The target is a bacterial acyl-CoA thioesterase.

Target sequence: MSCHFKQIRKAVFSETDMAGIVHFASFFPYMEDCEHAFYRSLDHSVTSMIDDDGLNIGWPRVNVSCEYLKPIRFEDEFEIQLTVSEMTDKTIKYEFNFFDTGNQLLAKGSVVVVCVKFIDGGMKSTNIPNSIRSSITNVNQQS

Starting minibinder: GIEAEATVRDDGSIRTSASIDPDDVESSELEIVSVTAVSKKGNKYLVEVELRNGSLVPVLRALNGKSWELN

Predicted structure:
Amino acid sequence: MSCHFKQIRKAVFSETDMAGIVHFASFFPYMEDCEHAFYRSLDHSVTSMIDDDGLNIGWPRVNVSCEYLKPIRFEDEFEIQLTVSEMTDKTIKYEFNFFDTGNQLLAKGSVVVVCVKFIDGGMKSTNIPNSIRSSITNVNQQS
Amino acid sequence: GIEAEATVRDDGSIRTSASIDPDDVESSELEIVSVTAVSKKGNKYLVEVELRNGSLVPVLRALNGKSWELN
């Protein structure tokens, strides 16, 4: 059970349905926030990443999925573990495991992002900058 | 295009997913924000996909999807 990054959260009221159970839709913001926190831990910010030529880059999410195994309830604490499971020239696949405080798996998610650069008001896919690739590959994975 | 689905597994757990063809990202300028199952009709779910414009400010919302049973 090794991962690149861990984050603890507590489910808040706005994330839950009338039964007090976290909406399936809330898991995607959880994963996005976790991804952004991962970049911050590597001294990168999603609003200021640049390619080797100084152009701003972005990471649009082109594939997402989540399996909902056990409910998360209002005010439950849970840990999100992020793993970079694949990295191509242009894409990164993140896998997320959600655990309760007893180490039981609550949910599993995945997100694929594509590296794009912003040119002439549009976006074009581009190779992941070496600095970002190196930051990710140098992470000491945690267990 | 955009594909989305929701399925119920034998143990009762649910899976949702959505994808945009990576080659279409440049032309669509959209990214996926969330996917949720909205309602069930027989063995299928209606799914809602929330999209966001990756190049400009407006958050775009498209209610699309087709759900089916998958194991």
């Amino acid at each position: 059970m090794s991962c690149h990054f861990k984050q603890i959260r507590k489910a808040v009221f706005s994330e839950t349905d009338m039964a007090g159970i976290v909406h399936f839709a809330s898991f995607f913001p959880y994963m996005e926030d976790c991804e952004h926190a991962f970049y911050r831990s590597l001294d990168h910010s999603v609003t200021s990443m640049i390619d080797d030529d100084g152009l701003n880059i972005g990471w649009p999410r082109v594939n997402v999925s989540c399996e909902y195994l056990k409910p998360i309830r209002f005010e439950d604490e849970f840990e999100i573990q992020l793993t970079v499971s694949e990295m191509t020239d242009k894409t990164i696949k993140y896998e997320f495991n959600f655990f309760d405080t007893g180490n039981q798996l609550l949910a599993k998610g995945s997100v694929v992002v594509v590296c794009v650069k912003f040119i002439d008001g549009g976006m074009k896919s581009t190779n992941i900058p070496n600095s970002i690739r190196s930051s990710i590959t140098n992470v000491n994975q945690q267990s | 295009g955009i594909e989305a689905e929701a399925t119920v597994r034998d143990d009762g757990s649910i899976r949702t997913s959505a994808s945009i063809d990576p080659d279409d990202v440049e032309s669509s300028e959209l990214e996926i924000v969330s996917v949720t199952a909205v309602s069930k009709k027989g063995n299928k779910y209606l799914v809602e996909v929330e999209l966001r414009n990756g190049s400009l400010v407006p958050v775009l919302r498209a209610l699309n999807g087709k759900s089916w049973e998958l194991n």

Every structure and outcome here reflects how a prediction model sees the interface, and none comes from a laboratory measurement.

Problem 1. How does the starting binder respond to E31->N and S34->A in strand 3, with G54->S in a loop?

Solution. The modelled interface deteriorates. N31 still touches target P60 and R61 but loses the glutamate's hydrogen bond to the R61 backbone. That loss may outweigh gains such as S54 meeting target M123. The starting design remains the incumbent.

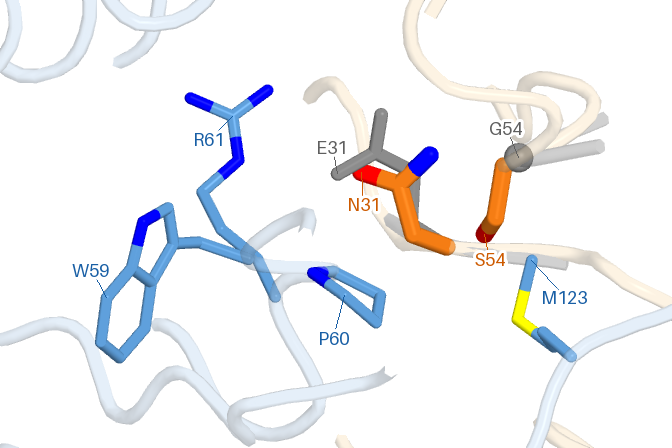
E31->N and G54->S, with old side chains gray, new ones orange, and target W59, P60, R61 and M123 blue. In every panel, a dashed line is a polar contact in that particular model; some don't hold up in repeat predictions, and the text doesn't count them.

Problem 2. What follows from T16->S and S19->V in strand 2, plus the loop replacement E26->S?

Solution. Predicted affinity is lower, so the incumbent stays. Lacking threonine's methyl group, S16 keeps its hydrogen bonds but no longer rests against target Y68. The short S26 only grazes target M123 to S125 and loses the hydrogen bonds to S125. Either shortening could be responsible.

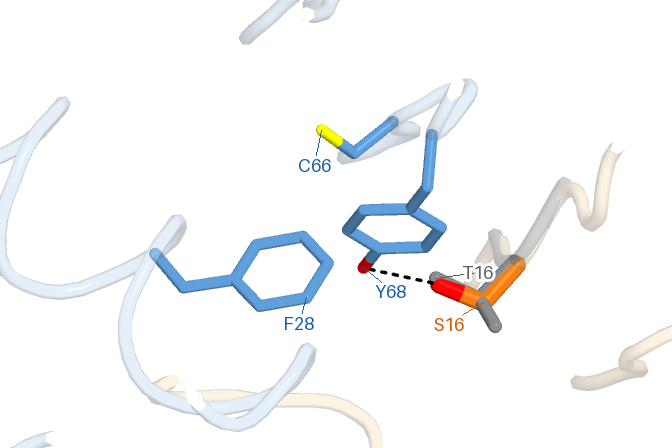
T16->S beside target F28, C66 and Y68.

Problem 3. What do R15->K in strand 2 and V38->T in strand 3 do?

Solution. The modelled interface improves, and both replacements carry forward. K15 lies against target E67 as the arginine does, and position 38 has no lasting contact either way, so local contacts do not explain the gain. The binder settles differently: its V25, Y45 and S55 now meet target M123, F24 and P60 respectively, while hydrogen bonds from T16 to target Y68 and from E26 to target S125 disappear.

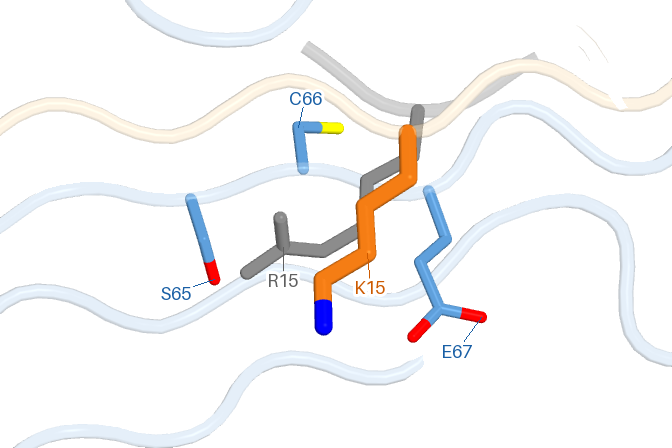
R15->K near target S65, C66 and E67.

Problem 4. How do I14->Y and S19->N in strand 2 fare with E26->M in the loop?

Solution. The trial is computed to be unfavorable and is discarded. Y14 retains isoleucine's contacts with target F24 and Y68, N19 hydrogen-bonds to target N63, and M26 lies more closely along target M123 to S125. However, binder L56 loses a backbone hydrogen bond to target R61, which may outweigh these additions.

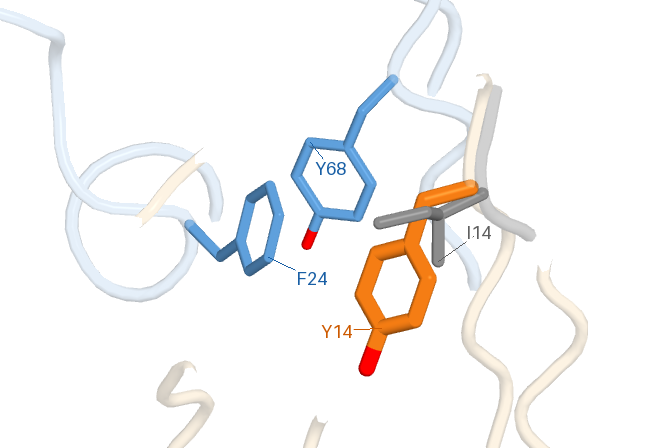
I14->Y with target F24 and Y68.

Problem 5. What is the effect of L56->D in strand 5, with S67->A and L70->I in the last loop?

Solution. The predicted effect is negative, and the incumbent stands. The binder moves and all three positions disengage. Gone are L56's backbone pairing with target R61 and contact with V62, S67's hydrogen bonds to target D17, and both loop residues' contacts with target I21. Aspartate plausibly suits the nonpolar V62 poorly, though its share is not isolated.

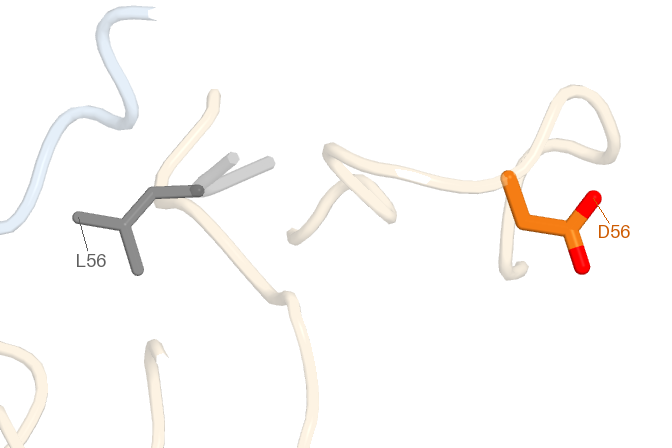
L56->D, with the old binder laid onto the new pose and no target residue near enough to draw.

Problem 6. What happens with S13->R in strand 2, S55->N in strand 5 and L70->R in the last loop?

Solution. Predicted affinity is far lower, and the set is dropped. In the incumbent, these positions touch target L69, P60 and I21 respectively, and S55 hydrogen-bonds to the target R61 backbone. The variant cannot be placed reliably, so blaming added bulk or charge is conjecture.

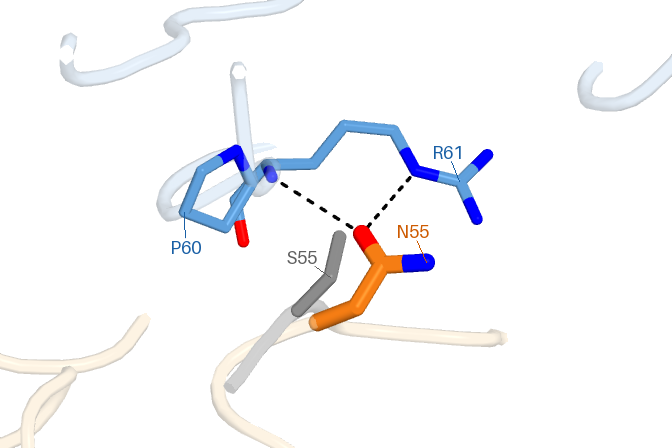
S55->N beside target P60 and R61.

Problem 7. How does the incumbent take S13->W and A18->L in strand 2, with S55->W in strand 5?

Solution. The modelled interface deteriorates sharply, and nothing is kept. Small residues next to target L69, V64 and P60 all become bulky. Crowding could obstruct the close approach that backbone hydrogen bonds need, but no dependable binding arrangement emerges to confirm this.

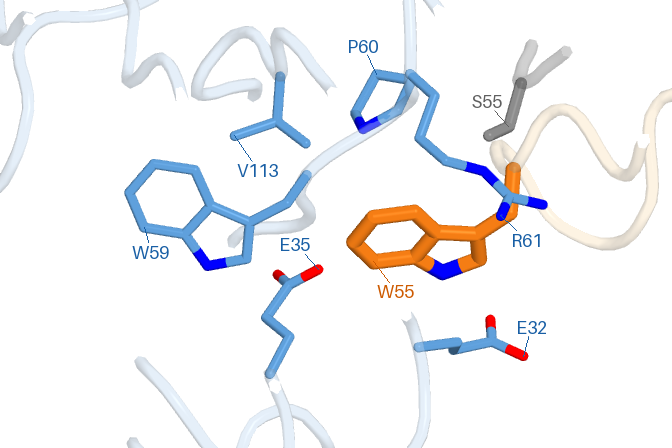
S55->W laid onto the earlier design's pose, among target E32, E35, W59, P60, R61 and V113.

Problem 8. What comes of E26->F in the loop and L60->F in strand 5?

Solution. The pair is computed to be unfavorable and is set aside. F26 goes beyond glutamate's glancing contact to reach target V114, V116, M123 and S125, a largely nonpolar patch. But F60 loses leucine's hold on target F24 and Y68 as the binder shifts, possibly the greater cost.

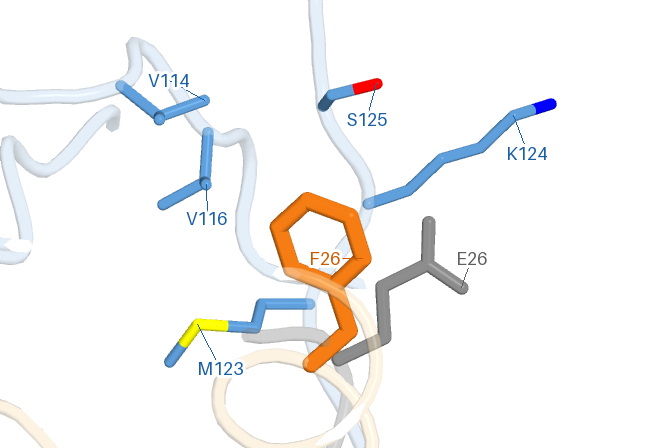
E26->F with target V114, V116, M123, K124 and S125.

Problem 9. Where do Y45->F in strand 4 and the loop replacements K66->M and L70->F lead?

Solution. They lower predicted affinity, so the incumbent remains. In an altered pose, position 45 leaves target F24, position 70 leaves target I21, and position 66 loses its faint touch on target D17. Binder S55 also loses its hydrogen bond to target R61. None of the new hydrophobic side chains finds a steady partner.

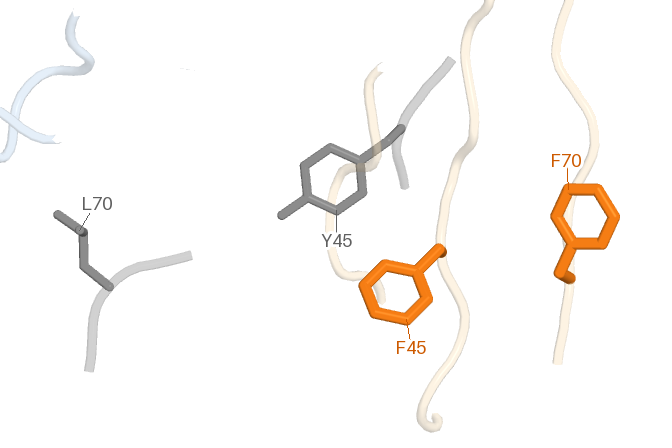
L70->F and Y45->F, with the old binder laid onto the new pose and no target residue within drawing range.

Problem 10. What results from L30->D in a loop and V57->I in strand 5?

Solution. Predicted affinity is higher, and this variant becomes the incumbent. Neither new residue steadily touches the target, and of the old pair only V57 brushes target R61. Binder E26 regains its hydrogen bond to the target S125 backbone, suggesting an indirect benefit that cannot be assigned to either replacement.

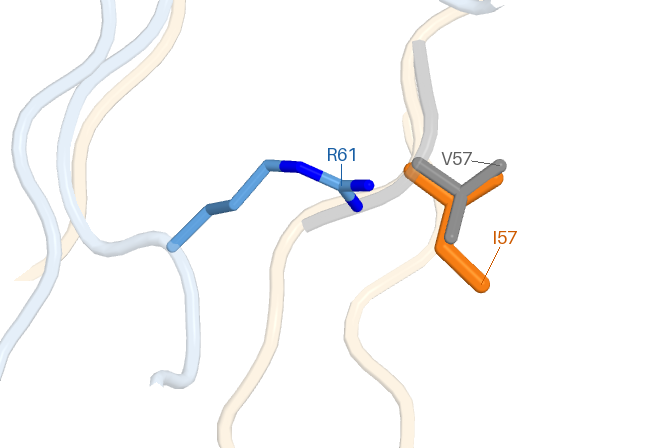
V57->I near target R61.

Problem 11. How do R9->E in strand 1 and S55->D in strand 5 affect the design?

Solution. The predicted effect is strongly negative, and both are rejected. R9's salt bridge with target E67 gives way to neighboring negative charges. D55 loses serine's contact with target P60 and hydrogen bond to the R61 backbone, and the binder repositions. Both changes could contribute.

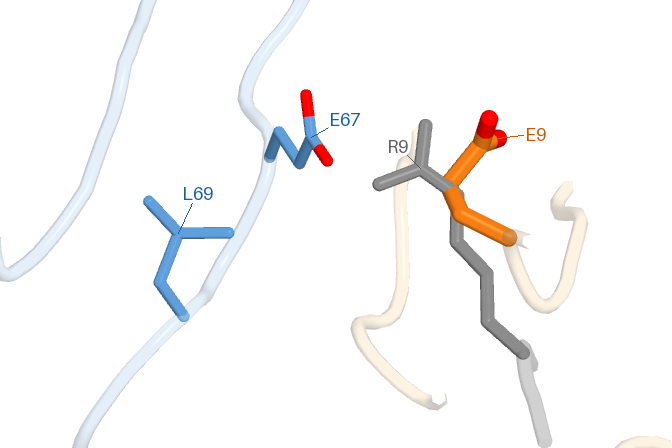
R9->E beside target E67 and L69.

Problem 12. What if I14->L in strand 2 accompanies the loop replacement E26->F?

Solution. The modelled interface deteriorates, leaving the incumbent in place. L14 keeps the same target partners, F24 and Y68. F26 spreads over target V116 and M123 to S125 but forfeits glutamate's hydrogen bonds to S125. That trade, or leucine's different branching, may account for the decline.

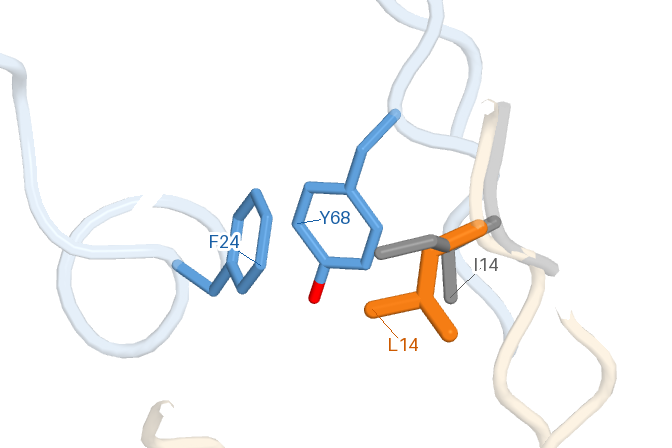
I14->L with target F24 and Y68.

Problem 13. What is the verdict on A18->E and I20->L, both in strand 2?

Solution. Predicted affinity is lower, and neither is adopted. Backbone pairing with target V64 and V62 survives, but L20 loses isoleucine's side-chain contact with V62, and E18 presses a charged residue against the nonpolar V64, probably a poor match. Binder S17 and S67 also lose contacts.

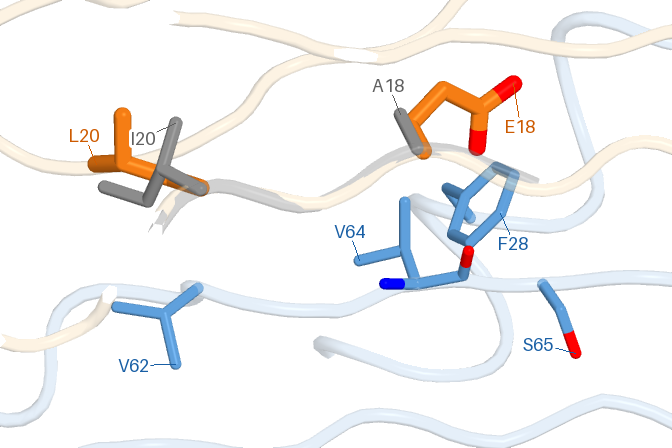
A18->E and I20->L near target F28, V62, V64 and S65.

Problem 14. How do S17->A in strand 2 and L56->P in strand 5 perform?

Solution. They are computed to be highly unfavorable and are dropped. A17 preserves the contact with target S65, whereas P56 only skims target R61, V62 and V64 and loses leucine's backbone hydrogen bonds to R61. Proline lacks an amide hydrogen and fits strands poorly, making it the likelier cause.

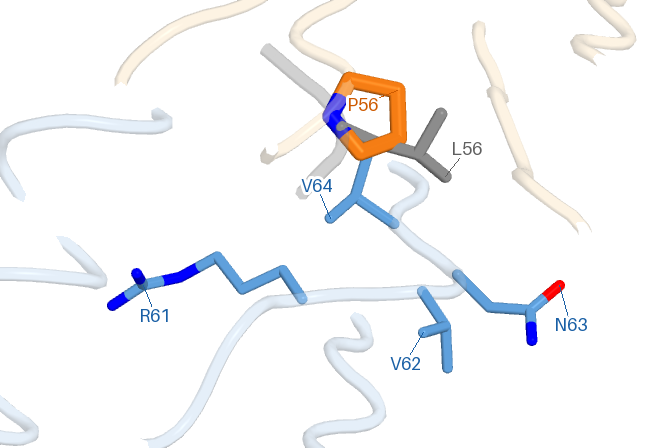
L56->P alongside target R61, V62, N63 and V64.

Problem 15. What happens with R9->Y, I32->E and E50->T, in strands 1, 3 and 4?

Solution. Predicted affinity is about the same, so the incumbent is retained. Binder positions 32 and 50 have no stable target contact before or after. Y9 gives up the salt bridge to target E67, suggesting that it is dispensable, unless the other replacements compensate.

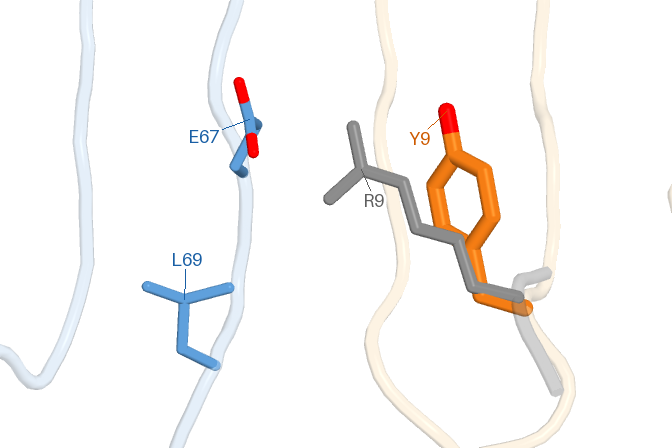
R9->Y with target E67 and L69.

Problem 16. What do V47->L and R52->K in strand 4 yield with N53->R in the adjoining loop?

Solution. The predicted effect is positive, and all three are kept. Positions 47 and 52 remain without steady target partners. R53 lightly brushes target P60 in addition to M123, while binder S67 loses some contacts. These changes do not explain the gain.

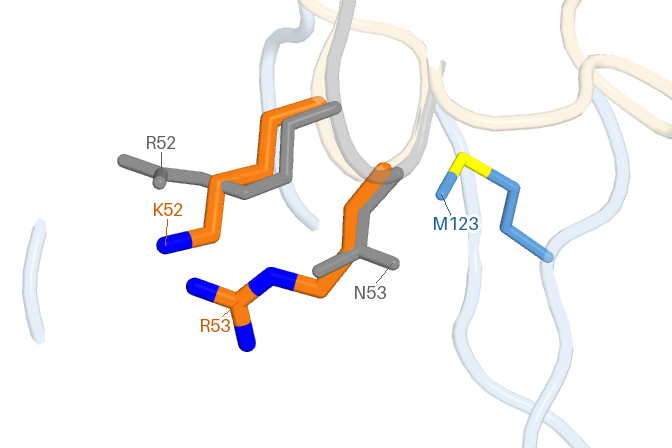
N53->R and R52->K near target M123.

The best design comes from trial 16 and carries R15->K, L30->D, V38->T, V47->L, R52->K, N53->R and V57->I. Its interface is confidently modelled, and its predicted affinity is far higher than the starting design's.

Final sequence: GIEAEATVRDDGSIKTSASIDPDDVESSEDEIVSVTATSKKGNKYLLEVELKRGSLIPVLRALNGKSWELN

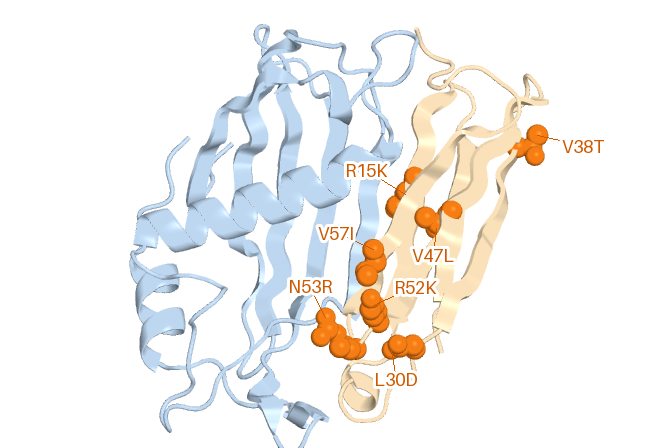
The final complex, with the target pale blue, the binder pale orange, and side chains that differ from the start as orange spheres.

For this target, the predictions favor backbone pairing along R61 to Y68. Binder I14, T16, A18 and I20 pair with target Y68, C66, V64 and V62, and binder L56 pairs with target R61. Because replacements come in groups, side-chain preferences are inferences: beta-branched residues at 14, 16 and 20, small ones at 13, 18 and 55, and leucine at 56 and 60.

Around this core, the favored design covers target F24 with I14, Y45, L60 and W68, and target F28 with P58. Hydrogen-bonding side chains serve the edges, with E26 meeting target S125 and S67 meeting target D17. The predictions argue against proline or aspartate at 56, larger or acidic residues at 18 and 55, an acid facing target E67, and a hydrophobic residue at 26. The computed gains come mostly from positions with little direct contact, which supports preserving the core while varying its surroundings.